# An antibody Fv against a bacterial OB-fold protein

The starting design is an antibody Fv that sits mostly on two loops of its target, a bacterial nucleic acid binding OB-fold protein of the tRNA/helicase type. Nothing here has been tested at the bench: structures and binding effects alike are predictions.

Target: MSTTVTGTIQRSDMGAGAWALTADDGTTYELHNAPKELLQPGKKVKVTGQIREDVMTIAMIGPVLEVRSFEPVSD

Starting design: VH: EVQLQQSGPELEKPGASVKISCKASGYTSTNSLMNWVKQSNGKSLEWIGNIDPESGGTSYNQKFKGRATLTVDKSSSTAYMQLKSLTSEDSAVYYCARYELGDTLRVYWGQGTTLTVSS VL: DIQMTQSPASLSASVGETVTITCRASKNILKLLAWYQQKQGKSPQLLVYNAKKLAEGVPSRFSGSGSGTQFSLKINSLQPEDFGSYYCQHFAQQPLTFGGGTKLEIK

HC and LC mark the antibody's heavy and light chains, numbered sequentially along each. The longer target loop, E53 to P63, meets both. Its M60 lies among HC L33, HC Y99, LC F91 and LC L96, while its E53 and D54 face LC K31 and LC N50. The shorter loop, D13 to A16, meets CDR-H2.

Each variant is compared with the baseline, the best design up to that point.

## The light chain and the longer loop

What happens when HC T58->S, HC Y99->S and LC L30->D are combined? HC T58 grazes the target's M14, HC Y99 rests on its M60, and LC L30 lies against its E53 and P63.

The variant is predicted to bind much worse, with no reliable placement on the target. Removing a ring from M60 and putting an acid beside E53 could both hurt, but their effects cannot be separated.

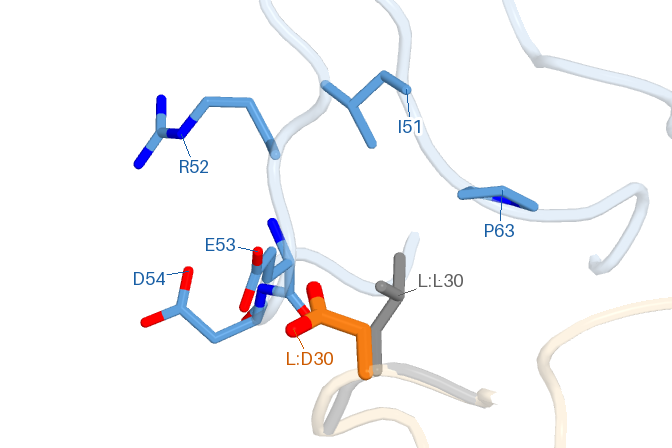
LC L30->D, laid onto the baseline pose near target E53, D54 and P63, with the old side chain gray, the new one orange and the target blue. Dashes in these pictures mark polar contacts in a single prediction; a bond that most other predictions lack is treated as absent in the text.

How does LC K31->H fare? The lysine leans on the target's D54, and its backbone hydrogen-bonds to that of E53.

This is computed to be strongly unfavorable, and the docking becomes uncertain. Histidine can make the same backbone bond, so the likelier loss is lysine's reach and positive charge beside these acidic residues.

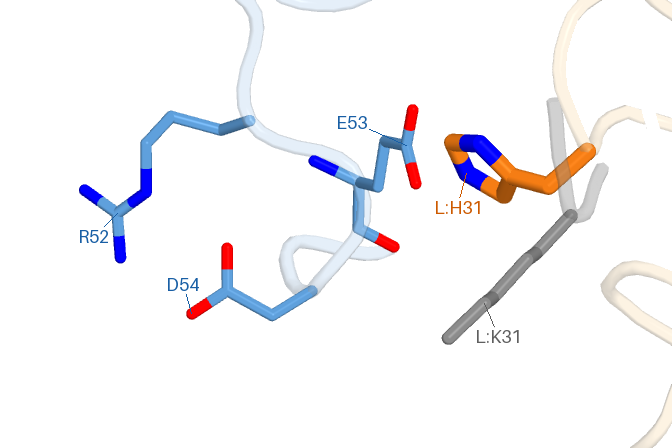
LC K31->H beside target R52, E53 and D54.

What about LC A92->F? The alanine, in CDR-L3, only brushes the target's I61, G62 and P63.

The variant is predicted to bind much better and becomes the baseline. The ring settles against the target's T27 and P63, and LC N50 now packs against D54 as well. Phenylalanine probably covers surface that a methyl group cannot reach.

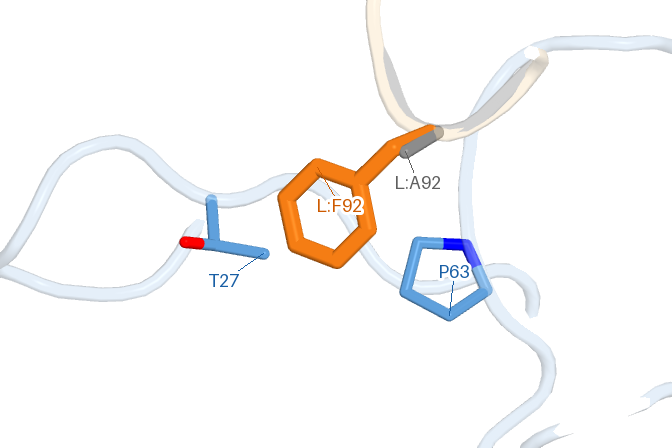
LC A92->F with target T27 and P63.

What does LC L32->P do? In the current baseline, this leucine touches the target's D54 and P63.

It is predicted to bind far worse. Proline makes no lasting contact. Although HC L101 picks up the target's M56, LC K31 loses its backbone bond to E53, and CDR-H2 loses contacts with D13 and M14. Proline may distort CDR-L1 enough to shift the whole fit.

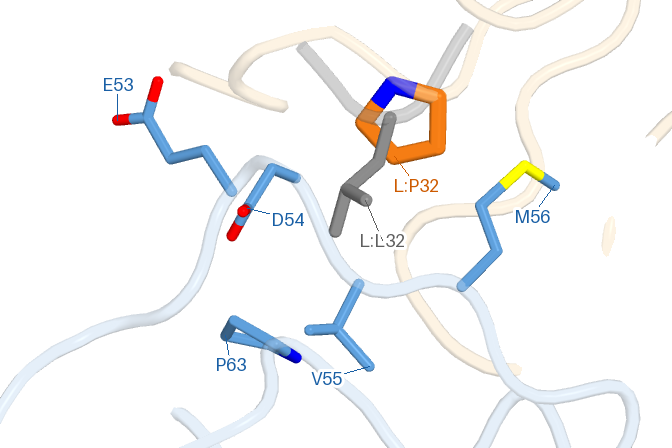
LC L32->P near target E53 to M56 and P63.

## Around the target's methionines

How do HC L33->F, HC S55->D and HC L101->G behave together? HC L33 touches the target's M14, I58 and M60, HC S55 hydrogen-bonds to the backbone of D13, and HC L101 covers T57 and I58.

The combination is computed to be highly unfavorable and yields no trustworthy complex. Crowding by the ring, repulsion from D13 and lost packing at the glycine are all plausible causes.

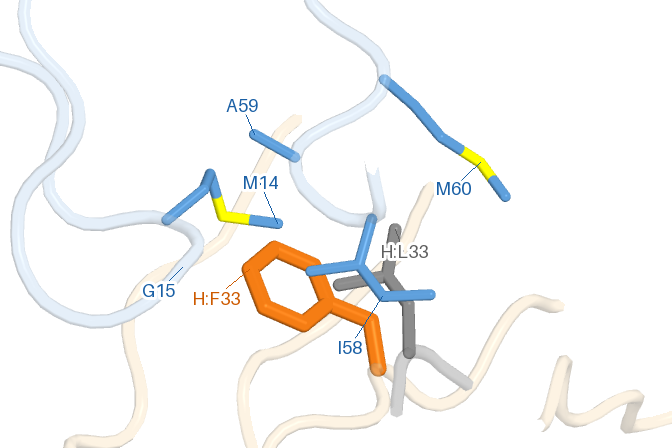
HC L33->F, laid onto the baseline pose among target M14, G15, I58, A59 and M60.

What follows from LC F91->Y, LC F92->I and LC L96->V? LC F91 meets the target's M56 and M60, LC F92 its T27 and P63, and LC L96 its M60.

The variant is predicted to bind much worse, and its position on the target is unresolved. An added hydroxyl and two smaller side chains may together spoil a close nonpolar fit.

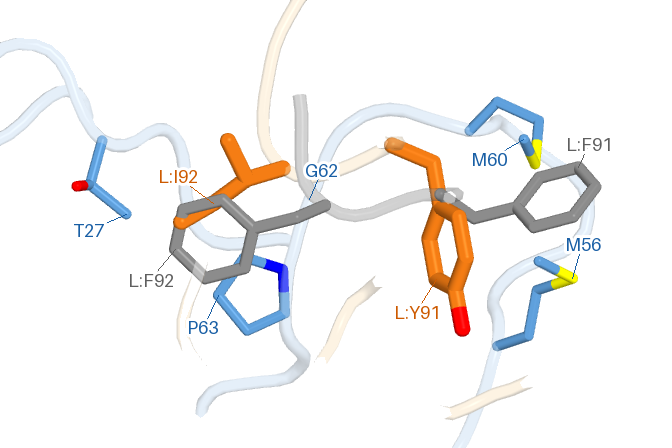
LC F92->I and LC F91->Y with target T27, M56, M60, G62 and P63.

And HC D52->E with HC S59->K and LC N50->D? HC D52 touches the target's M14 and hydrogen-bonds to the backbone of G15, while HC S59 skims M14. LC N50 lies against the target's D54 and bonds to its backbone.

This set is computed to be very unfavorable, again without a dependable pose. An aspartate facing D54 is one suspect, though the other substitutions may contribute.

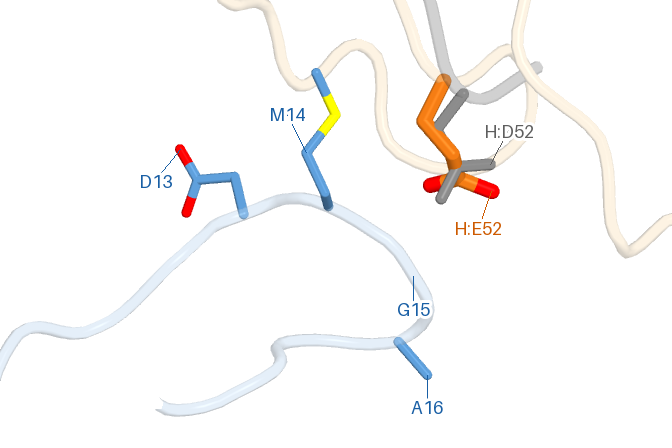
HC D52->E beside target D13 to A16.

What comes of HC S55->R, HC G57->L and HC Y99->L? The serine bonds to the backbone of the target's D13, the glycine lightly touches D13 and M14, and the tyrosine rests on M60.

The variant is predicted to bind far worse. Arginine moves onto the target's A16, HC L57 adds no firm contact, and HC L99 still reaches M60. However, LC Q94 loses its backbone bond to M60, LC L96 its packing there, and HC D52 its contact with M14. The site around M60 seems to loosen, though no single substitution can be blamed.

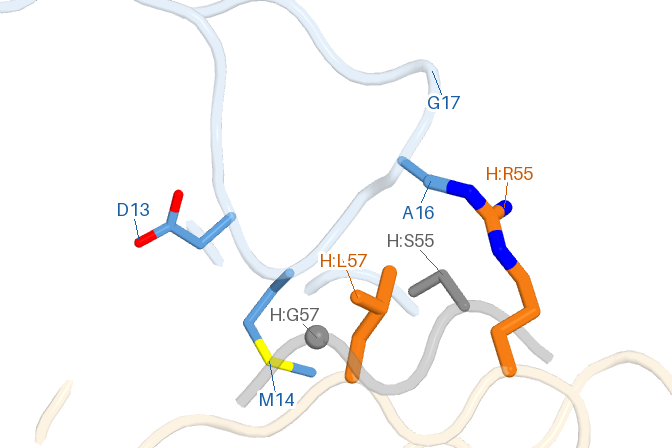
HC S55->R and HC G57->L with target D13, M14, A16 and G17.

## The heavy chain and the shorter loop

What does HC D52->T do by itself? The aspartate lies against the target's M14 and bonds to the backbone of G15.

It is predicted to bind better and is carried forward as the baseline. Threonine keeps the hydrogen bond and also packs against G15, although both it and HC L33 are now clear of M14. A neutral side chain may be easier to bury here, close to the target's D13.

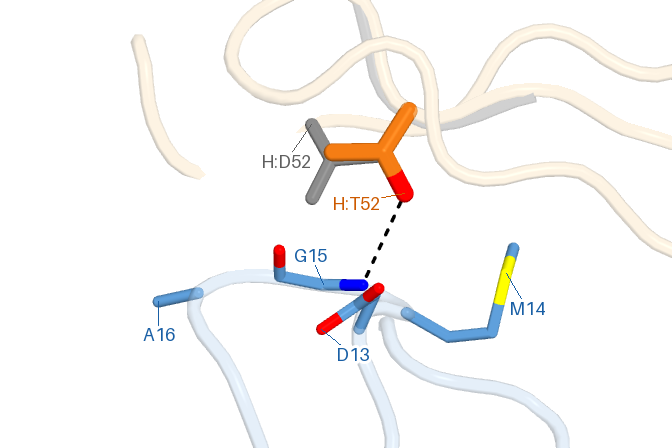
HC D52->T beside target D13 to A16.

How does HC N31->P compare? This CDR-H1 asparagine rests against the target's I58.

The variant is predicted to bind about as well, and the baseline stays. Proline only grazes I58, while LC L32 makes contact with the target's D54. The asparagine's packing appears to matter little.

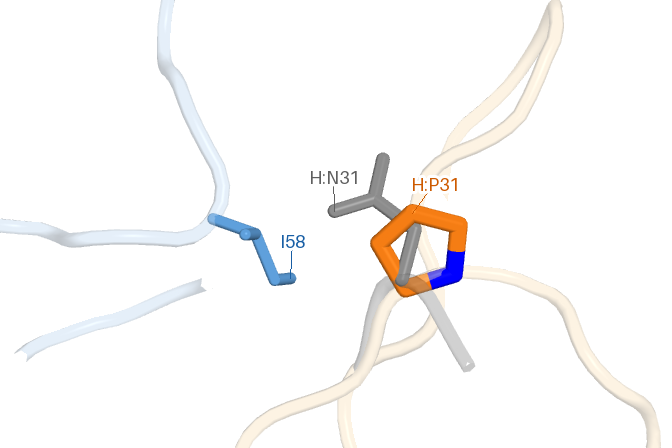
HC N31->P next to target I58.

What is the effect of HC Y99->E? The tyrosine's ring lies against the target's M60.

The substitution is computed to be strongly unfavorable, leaving no credible docked structure. A carboxylate is probably costly to bury beside methionine. The variants with serine or leucine here also fare poorly, consistent with a preference for the ring, though both include other changes.

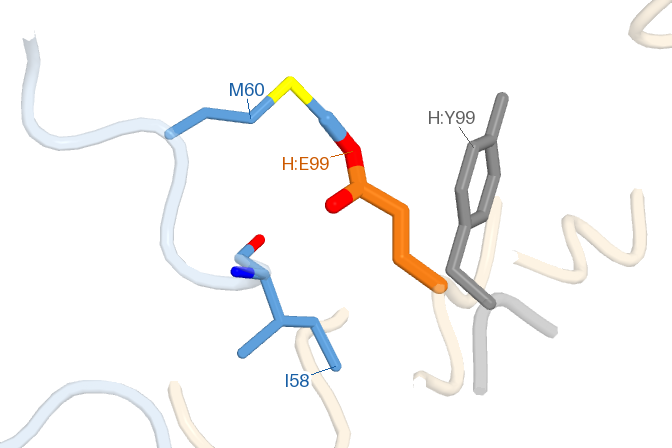
HC Y99->E with target I58 and M60.

What about HC S55->D alone? The serine hydrogen-bonds to the backbone of the target's D13.

It is predicted to bind much worse. The bond disappears, and aspartate merely skirts the target's G15, A16 and G17. Its negative charge may be repelled by D13 and nearby backbone carbonyls.

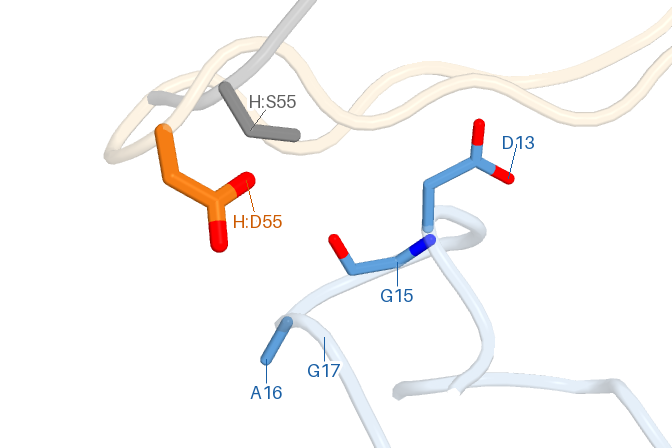
HC S55->D near target D13, G15, A16 and G17.

## The heavy chain across both loops

What happens with HC L33->N, HC T52->Y and HC R106->K together? The leucine touches the target's I58 and M60, the threonine packs against G15 and bonds to its backbone, and the arginine has no regular target contact.

The combination is computed to be favorable, and all three substitutions enter the baseline. Asparagine keeps the leucine's contacts and adds a hydrogen bond to the I58 backbone. Tyrosine gives up the G15 bond but covers both M14 and G15, while lysine stays off the target. The new bond and broader packing are plausible sources of the gain, but neither is tested alone.

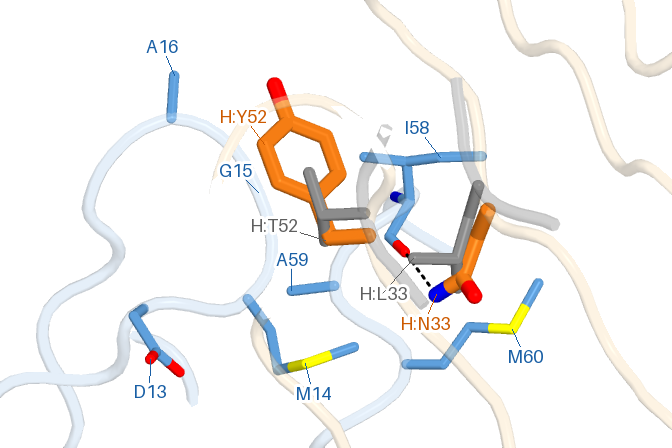
HC L33->N and HC T52->Y with target D13 to A16 and I58 to M60.

What does HC S55->K change? The serine still bonds to the backbone of the target's D13.

The substitution is computed to be roughly neutral and is not kept. Lysine loses that bond and approaches the target's like-charged R11, while HC Y52 gains a bond to the A16 backbone. These changes may offset each other. The serine's bond thus looks replaceable, suggesting that aspartate's penalty here owes more to its charge.

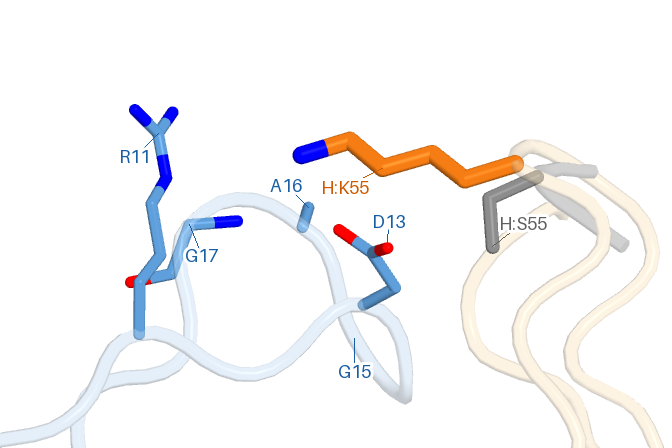
HC S55->K near target R11, D13 and G15 to G17.

How does HC L105->F fare? This CDR-H3 leucine sits against the target's M56.

The variant is predicted to bind worse, so leucine remains. The ring reaches both M56 and M60, but HC N33 loses its contact with M60. The extra bulk probably intrudes on a space that is already well filled.

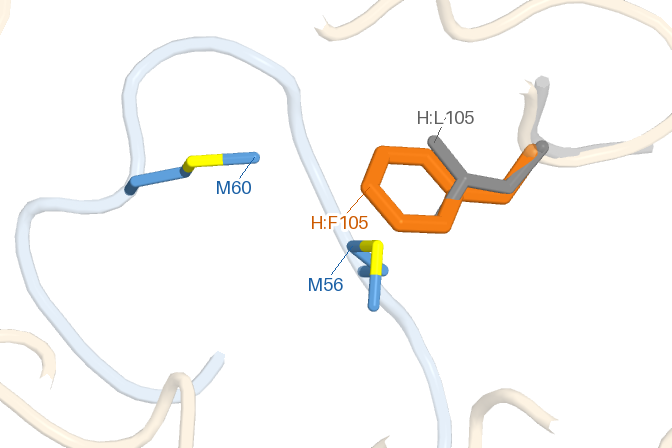
HC L105->F with target M56 and M60.

## What the target asks of a binder

The best design overall carries LC A92->F, HC L33->N, HC D52->Y and HC R106->K. It is predicted to bind much better than the start, with a confidently modelled interface.

Final design: VH: EVQLQQSGPELEKPGASVKISCKASGYTSTNSNMNWVKQSNGKSLEWIGNIYPESGGTSYNQKFKGRATLTVDKSSSTAYMQLKSLTSEDSAVYYCARYELGDTLKVYWGQGTTLTVSS VL: DIQMTQSPASLSASVGETVTITCRASKNILKLLAWYQQKQGKSPQLLVYNAKKLAEGVPSRFSGSGSGTQFSLKINSLQPEDFGSYYCQHFFQQPLTFGGGTKLEIK

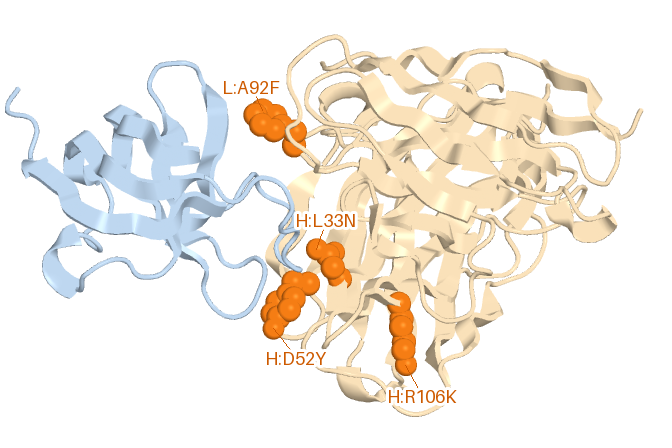
The final complex, with the target pale blue, the binder pale orange and side chains that differ from the start as orange spheres.

The predictions favor a close, largely nonpolar fit around the target's M56 and M60, supplied by HC Y99, HC L105, LC F91 and LC L96. The clearest gain comes from an aromatic ring at LC 92, against the target's T27 and P63.

Beside the target's E53 and D54, they favor keeping lysine at LC 31 and leucine at LC 32, with LC N50 as a neutral backbone partner. At HC 52 they prefer an uncharged residue against the target's G15. Tyrosine serves there in combination with HC N33, which bonds to the target's I58 backbone. HC 31 tolerates proline, and HC 55 accepts serine or lysine.

The predictions argue against acids at HC 55 and HC 99, histidine at LC 31, proline at LC 32 and extra bulk at HC 105.